Researcher: This site mixes oily side chains with acidic ones, so a binder has to cover the former without burying the latter unpartnered. The target is a DUF6894 domain-containing protein from Bradyrhizobium, and the binder is an antibody Fv, numbered sequentially along each chain.

Target: MPTIYFDILNDADTIIDDEGVELPDTCVAPQMALELLGQAILDGSRRGTPGVTKLELRDQNGPFLRVSAAVVIEKL

Starting design: VH: EVQLVESGAEVKKPGSSVKVSCKASGGTLKHYGVSWVRQAPGQGLEWMGRIQPYVGTIRYAQKFQGRVTITADESTSTAYMELSSLRSEDTAVYYCARGSYPLLSSEFTYWGQGTTVTVSS VL: QSALTQPASVSGSLGQSVTISCTGTSSDIGRGRRVSWYQQHPGKAPNLMIYDTNRHSGVSNRFSGSKSGNTASLTISGLQAEDEADYYCSSLTDDKNQVFGGGTKLTVL

Folding the sequences together gives this model.
């Protein structure tokens, strides 16, 4: 079972996952990544963190998946 | 704003068990590691264990293995720590703590106010 | 358990700088493990000051973290009376357990 690390990258910080998670089925990794990205965006909005949030999955061979989102607030 | 609210102080006899709760408000526990850290009077901080509900991992410090049980109820955003076979040296303040980023388990941004457990005969 | 070693106490006068060390093994800090620093006033929960070398939001720029080899350091410049507290370092071990240093009592003279 590979160990998957979920790093969070935004304009202000690089947050490296030192623990990791053993995943028996990596087919669910994109759905997990999107859910965790959504939660990270919610955390960022509470802290007023601007710009693009990225969640990058890596294993022993290096990064293999990245999900990204940008939140834009337009005052009309 | 995330706040962790712990259950009230407890006085216990040796040999009994205690179960401390930690409820999150203004946020959730589902995607985060929740650690339990204790501090005996005049002593330092001592990590007891951690649960990460989203991926289902539980880790215990070797010192507490076999005596501590950490659980979480995602429907109520509450984590629990139960310590059994209590002794006088288990008298301490028990804190819960959560990180600020999903799955980040080595960073404790949010702390409960602490639960005093006193073990006396 | 992992030995994160901190001095038991340090002291400094108002306006001076102090540095608190946290020394682990090569399997801890020396292998790039991230060290967090916590401040604790009497009767209060710990408060996160530094994660790795990044100040936590709202923490004064008088606090800085650094590391070299197996040692992480917390430096407090412009020492103020409110800085008098206990300070703890913490990191993950190879087994993914968290450990704390023994704590350092800072006295402001």
């Amino acid at each position: 079972m590979p160990t998957i690390y979920f790093d969070i990258l935004n304009d202000a910080d690089t947050i490296i996952d030192d623990e990791g998670v053993e995943l028996p089925d990596t087919c669910v990794a994109p759905q997990m990544a999107l859910e965790l990205l959504g939660q990270a965006i919610l955390d960022g909005s509470r802290r007023g963190t601007p710009g693009v949030t990225k969640l990058e999955l890596r294993d022993q061979n290096g990064p293999f998946l990245r999900v990204s989102a940008a939140v834009v607030i337009e005052k009309l | 704003e995330v706040q962790l609210v712990e259950s009230g102080a407890e006085v216990k006899k040796p040999g009994s068990s205690v179960k401390v709760s930690c409820k999150a408000s203004g946020g959730t526990l589902k995607h985060y590691g929740v650690s339990w850290v204790r501090q005996a009077p005049g002593q330092g901080l001592e990590w007891m264990g951690r649960i990460q509900p989203y991926v289902g991992t539980i880790r215990y410090a070797q010192k507490f293995q076999g005596r501590v049980t950490i659980t979480a109820d995602e429907s109520t955003s509450t984590a629990y720590m139960e310590l059994s076979s209590l002794r006088s040296e288990d008298t301490a303040v028990y804190y819960c703590a959560r990180g600020s980023y999903p799955l980040l388990s080595s960073e404790f941004t949010y702390w409960g106010q602490g639960t005093t457990v006193t073990v006396s005969s | 358990q992992s030995a994160l070693t901190q001095p038991a106490s340090v002291s400094g006068s108002l306006g001076q700088s102090v540095t608190i060390s946290c020394t682990g093994t090569s399997s801890d800090i020396g292998r790039g493990r991230r060290v967090s620093w916590y401040q604790q006033h009497p009767g209060k929960a710990p408060n996160l000051m530094i994660y790795d070398t990044n100040r936590h939001s709202g923490v004064s720029n008088r606090f800085s973290g650094s590391k070299s080899g197996n040692t992480a350091s917390l430096t407090i410049s412009g020492l103020q009376a409110e800085d008098e507290a206990d300070y703890y370092c913490s990191s993950l071990t190879d087994d993914k357990n968290q450990v704390f240093g023994g704590g350092t009592k800072l006295t402001v003279l």

Modeller: Every structure and outcome here is computed, and none has been checked by experiment. Antibody residues carry a heavy-chain or light-chain label, and the residues they contact are the target's.

Researcher: The first trial is heavy-chain Y54R+Y101H with light-chain R34K+L92D. What happens?

Modeller: The tyrosines cover the target's M32, E35 and L36, and I8 and I15, respectively; the light-chain pair touches I16, D18 and E19. Predicted affinity decreases sharply. No reliable pose emerges, so contacts cannot explain why.

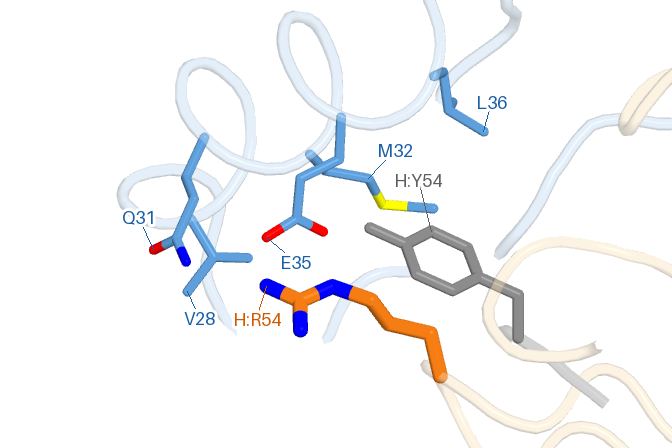
Heavy-chain Y54R near target M32, E35 and L36, with the old side chain gray, the new orange and the target blue. Each close-up shows one of several predicted models, with close polar atoms joined by dashes; a bond that most other predictions lack is treated as absent in the text.

Researcher: And heavy-chain G26Y+H31Y+R50H+Y54W?

Modeller: The glycine grazes R46, the arginine pairs with E19, and both rings lie against E35 and L36. The ranking is essentially unchanged, so the start remains the working design. The replacement rings keep that packing, and other new contacts may offset two lost salt bridges to E19.

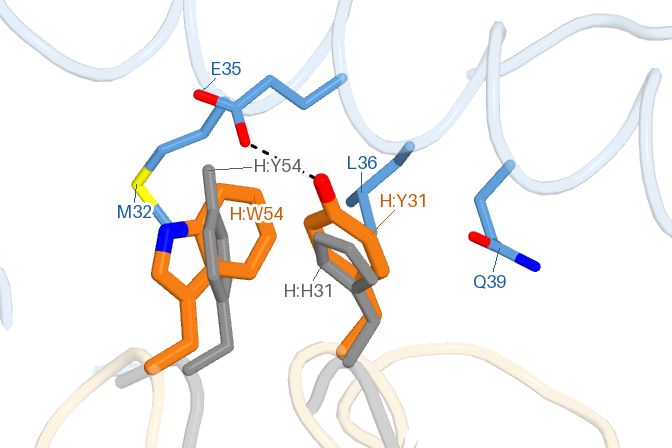
Heavy-chain H31Y+Y54W beside target M32, E35, L36 and Q39.

Researcher: What about heavy-chain P102D+L103Y with light-chain R34G?

Modeller: The proline rests on Q39 and A40, the leucine on F6 and L36, the arginine on I16. This ranks far worse. Its pose is uncertain, though charge and bulk may suit this largely nonpolar patch poorly.

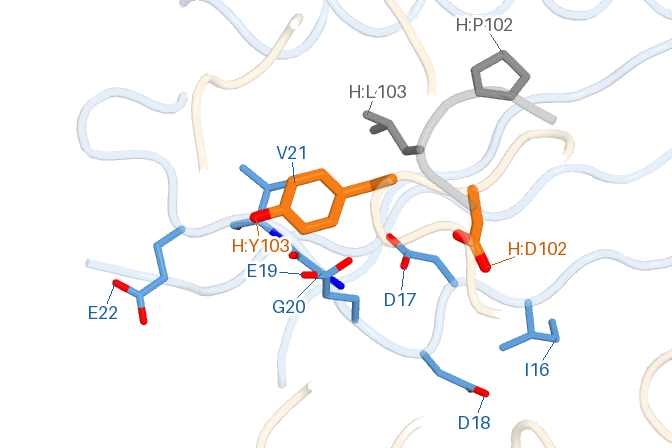
Heavy-chain P102D+L103Y overlaid on the earlier pose, with target I16 through E22.

Researcher: How does heavy-chain R59Y+Y101F with light-chain R34D fare?

Modeller: The originals respectively pair with E19, hydrogen-bond to D13 and touch I16. The variant ranks lower. Both polar links disappear, and the new aspartate sits near D18, where repulsion is plausible.

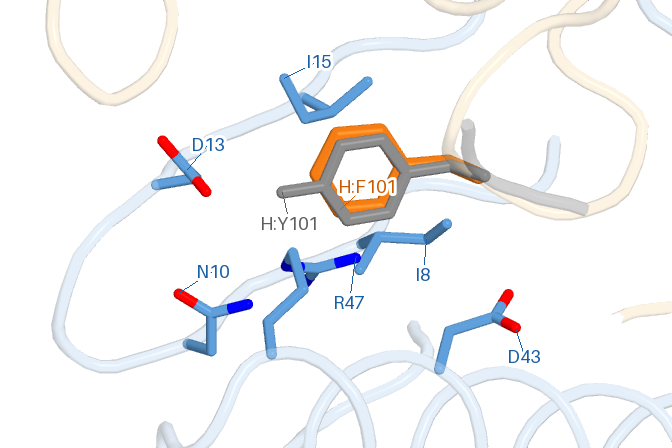
Heavy-chain Y101F among target I8, D13 and I15.

Researcher: Next is heavy-chain L103M+S106T with light-chain R34H.

Modeller: The leucine contacts F6 and L36, the serine has no stable partner, and the arginine touches I16. Predicted affinity increases, making this the working design. Flexible methionine also reaches V21, threonine grazes E19, and histidine adds hydrogen bonds to D18. Packing and bonding may both contribute, but no mutation is isolated.

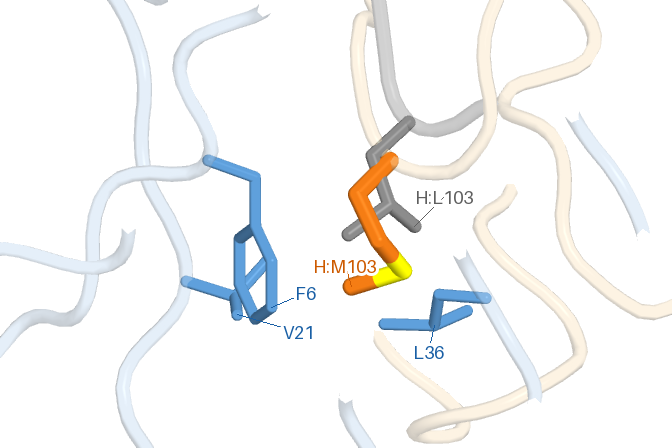
Heavy-chain L103M with target F6, V21 and L36.

Researcher: What comes of heavy-chain H31F+M103L with light-chain R33Y+N97R?

Modeller: The histidine hydrogen-bonds to E35, the methionine reaches V21, the arginine bonds to D18's backbone, and the asparagine lacks a partner. Predicted affinity holds level, and nothing is kept. Those three contacts go, perhaps balanced by a new bond from heavy-chain S105 to E19.

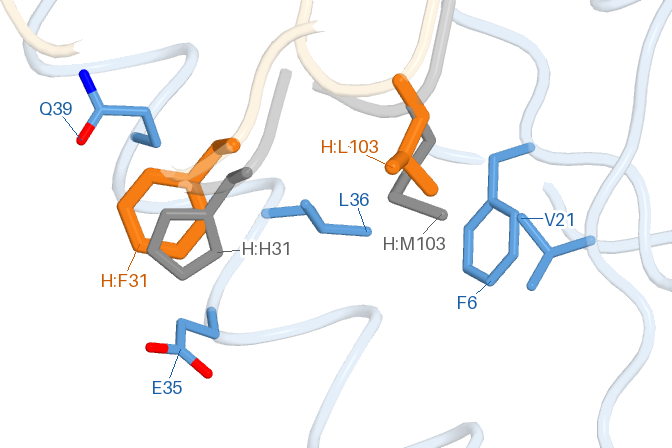
Heavy-chain H31F+M103L near target F6, V21, E35 and L36.

Researcher: And heavy-chain Y32N+Y54R+R59S+L104I?

Modeller: Their present partners include D43, E35, E19 and I15, in that order. It ranks about the same and is set aside. Asparagine retains D43, isoleucine adds D17, and the new arginine's salt bridge to E35 may compensate for the one lost at E19.

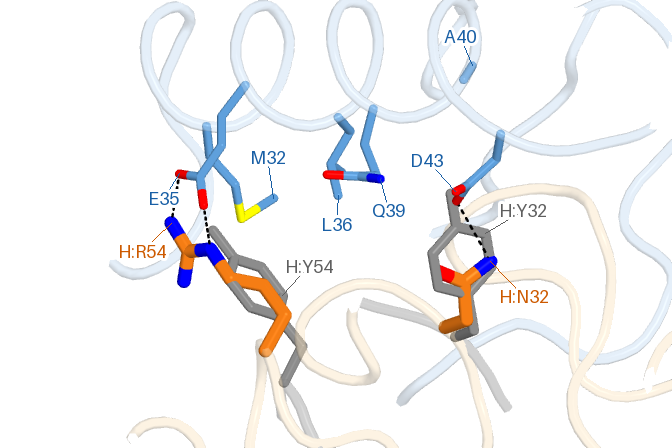
Heavy-chain Y32N+Y54R along target M32, E35, Q39 and D43.

Researcher: How about heavy-chain H31N+Y54W+Y101Q+S105Y?

Modeller: The first two positions hydrogen-bond to E35. Heavy-chain Y101 covers I8, I15 and R46 and bonds to N10, while the serine grazes E19. The set is expected to hurt badly. Both bonds to E35 vanish and glutamine keeps only I8, suggesting a looser grip on helix and strands together.

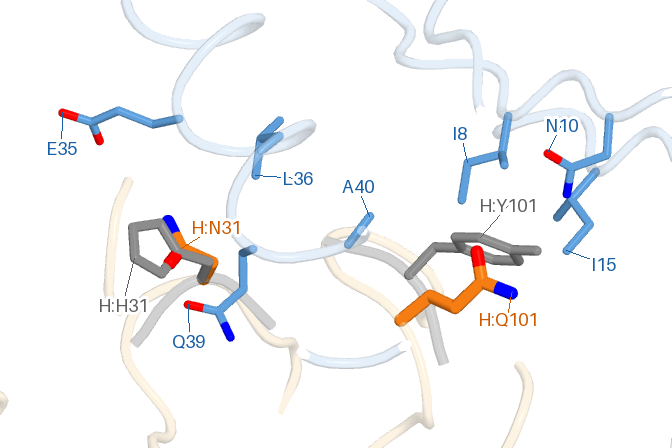
Heavy-chain H31N+Y101Q with target I8, I15, E35 and L36.

Researcher: What does heavy-chain H31K+Y101N+M103Y do?

Modeller: The histidine lies along the helix, the tyrosine over I8 and I15, and the methionine among F6, V21 and L36. It ranks much lower. Lysine pairs with E35, but the pose shifts, and heavy-chain P102 leaves Q39 and A40. The rigid new tyrosine, now on F6 and M32, may not fit methionine's space.

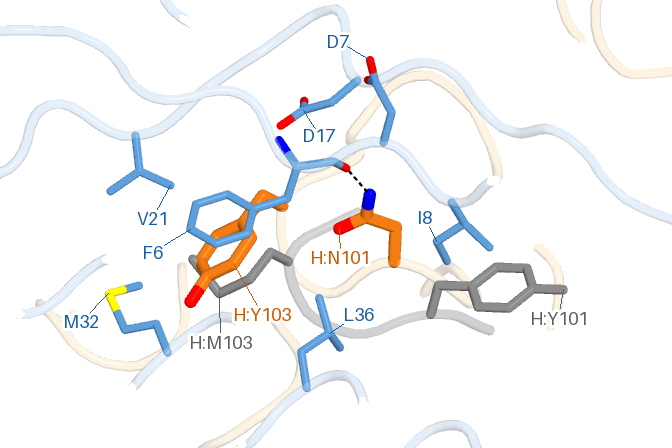
Heavy-chain Y101N+M103Y near target F6, I8, V21 and M32.

Researcher: Consider heavy-chain H31L+Y110R with light-chain H34R.

Modeller: These residues hydrogen-bond to E35, D43 and D18, respectively. Predicted affinity decreases. The arginines form salt bridges to D43 and D18, but leucine cannot bond to E35, and heavy-chain R110 approaches the target's positive R47. Either cost might outweigh the gains.

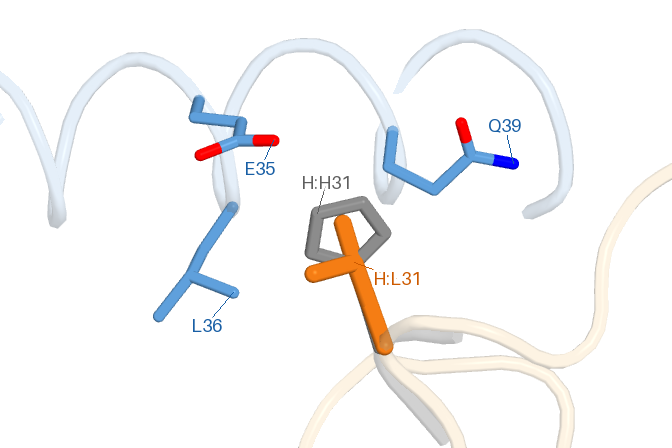
Heavy-chain H31L against target E35, L36 and Q39.

Researcher: And heavy-chain T28S+P102M+L104Y+Y110A?

Modeller: The threonine grazes Q39, the proline sits on L36, Q39 and A40, the leucine touches I15, and the tyrosine bonds to D43. This ranks far worse. The larger replacements reach I8, yet D43 loses both that bond and its salt bridge with heavy-chain R98. Abandoning this acid or crowding the loop could be responsible.

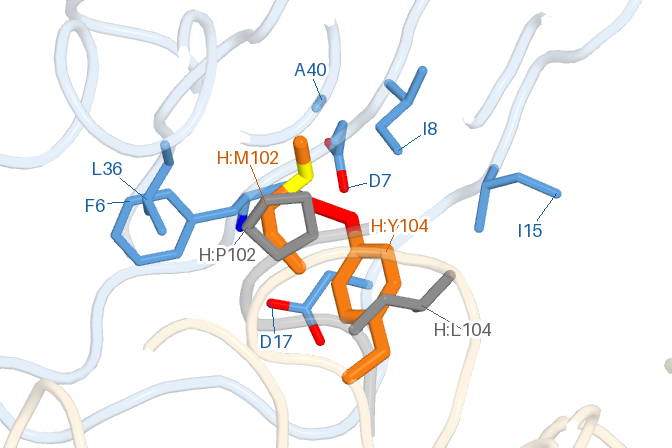
Heavy-chain P102M+L104Y among target F6, I8, I15 and A40.

Researcher: Where does heavy-chain Y32K+V55W+R98N land?

Modeller: The tyrosine and arginine both hold D43, and the valine touches V21 and L23. Predicted affinity is about level, so the working design stands. Lysine takes over D43 and tryptophan adds F6 and M32, but heavy-chain M103 loses V21, apparently an even trade.

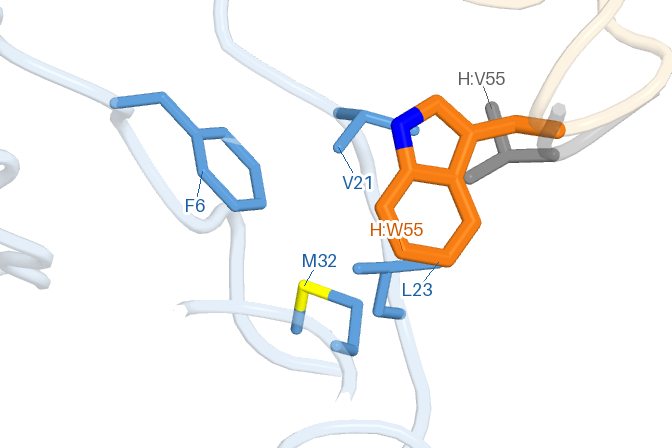
Heavy-chain V55W beside target F6, V21, L23 and M32.

Researcher: What about heavy-chain Q52I+Y101N+L104I with light-chain R33Y?

Modeller: The glutamine has no stable partner, the tyrosine touches I8, N10, I15 and R46, the leucine I15, and the arginine D18. The combination is expected to help and becomes the working design. Heavy-chain I52 grazes V21, heavy-chain N101 keeps I8 and I15, and heavy-chain I104 adds D17. Light-chain Y33 rests on D18, and heavy-chain S105 bonds to E19. The loop may sit better, though the credit cannot be divided.

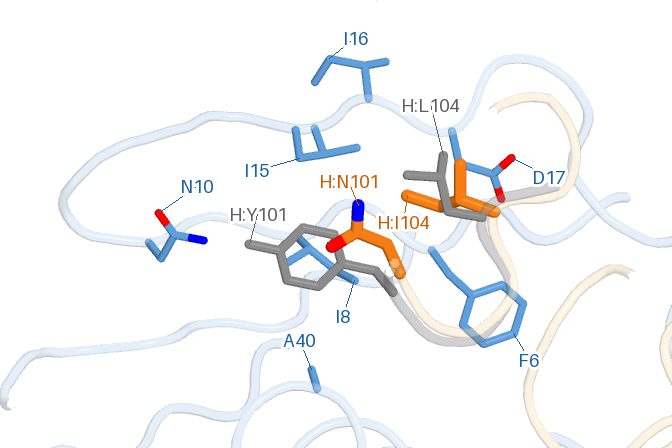
Heavy-chain Y101N+L104I with target I8, I15 and D17.

Researcher: Next is heavy-chain R59N+M103L+I104R with light-chain L92N.

Modeller: The arginine pairs with E19, the methionine reaches V21, the isoleucine covers I15 and D17, and the leucine lies on D18 and E19. It ranks worse. Heavy-chain R104 pairs with D17 but leaves I15, and E19 loses both salt bridges, probably more than one new pair repays.

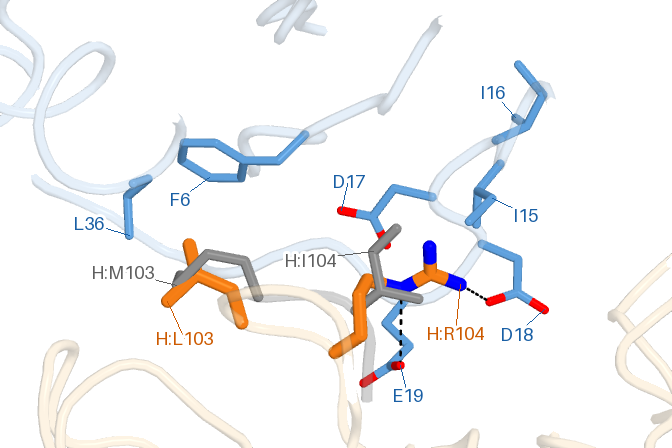
Heavy-chain M103L+I104R near target F6, I15, D17 and L36.

Researcher: And heavy-chain M103L+I104L with light-chain Y33R+H34R?

Modeller: The heavy-chain pair covers F6, V21, L36, I15 and D17, and both light-chain rings touch D18. Predicted affinity decreases steeply. These restored starting residues give up methionine's contact with V21 and histidine's side-chain bond to D18, while heavy-chain R59 releases E19. Such modest changes only partly explain the size of the drop.

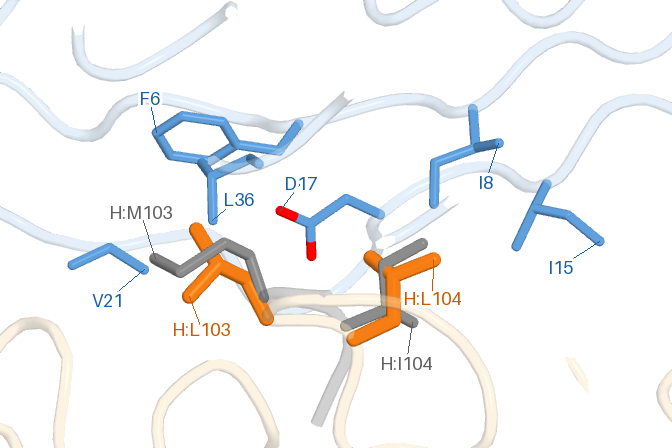
Heavy-chain M103L+I104L among target F6, I15, V21 and L36.

Researcher: Which design is best overall?

Modeller: The one carrying heavy-chain Q52I+Y101N+L103M+L104I+S106T and light-chain R33Y+R34H. It ranks higher than the start and has a confidently predicted interface.

Final design: VH: EVQLVESGAEVKKPGSSVKVSCKASGGTLKHYGVSWVRQAPGQGLEWMGRIIPYVGTIRYAQKFQGRVTITADESTSTAYMELSSLRSEDTAVYYCARGSNPMISTEFTYWGQGTTVTVSS VL: QSALTQPASVSGSLGQSVTISCTGTSSDIGRGYHVSWYQQHPGKAPNLMIYDTNRHSGVSNRFSGSKSGNTASLTISGLQAEDEADYYCSSLTDDKNQVFGGGTKLTVL

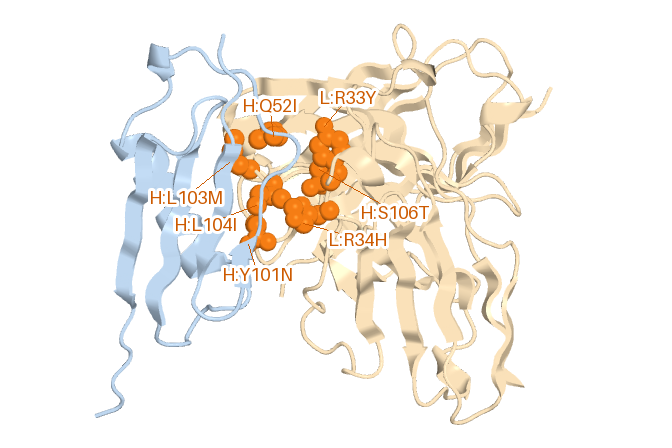
The final complex, with the target pale blue, the binder pale orange and the mutated side chains as orange spheres.

Researcher: So what does this target want from a binder?

Modeller: Mutations come in groups, so single-position preferences are inferences. The predictions favor a compact nonpolar centre: heavy-chain P102 on Q39 and A40, heavy-chain M103 on F6, V21 and L36, and heavy-chain I104 on I15. Leucine can replace that methionine in some company, and heavy-chain position 101 can be tyrosine or asparagine when it covers both I8 and I15.

Around that centre, they favor partners for the acids. Hydrogen-bonding rings at heavy-chain H31 and Y54 serve E35, heavy-chain Y32 and R98 serve D43, heavy-chain R50 and R59 serve E19, and light-chain H34 serves D18. Several can be traded when other contacts compensate. The predictions argue against tyrosine or charged residues at heavy-chain positions 102 to 104, against placing like charges together, and against buying a salt bridge at the cost of several existing contacts.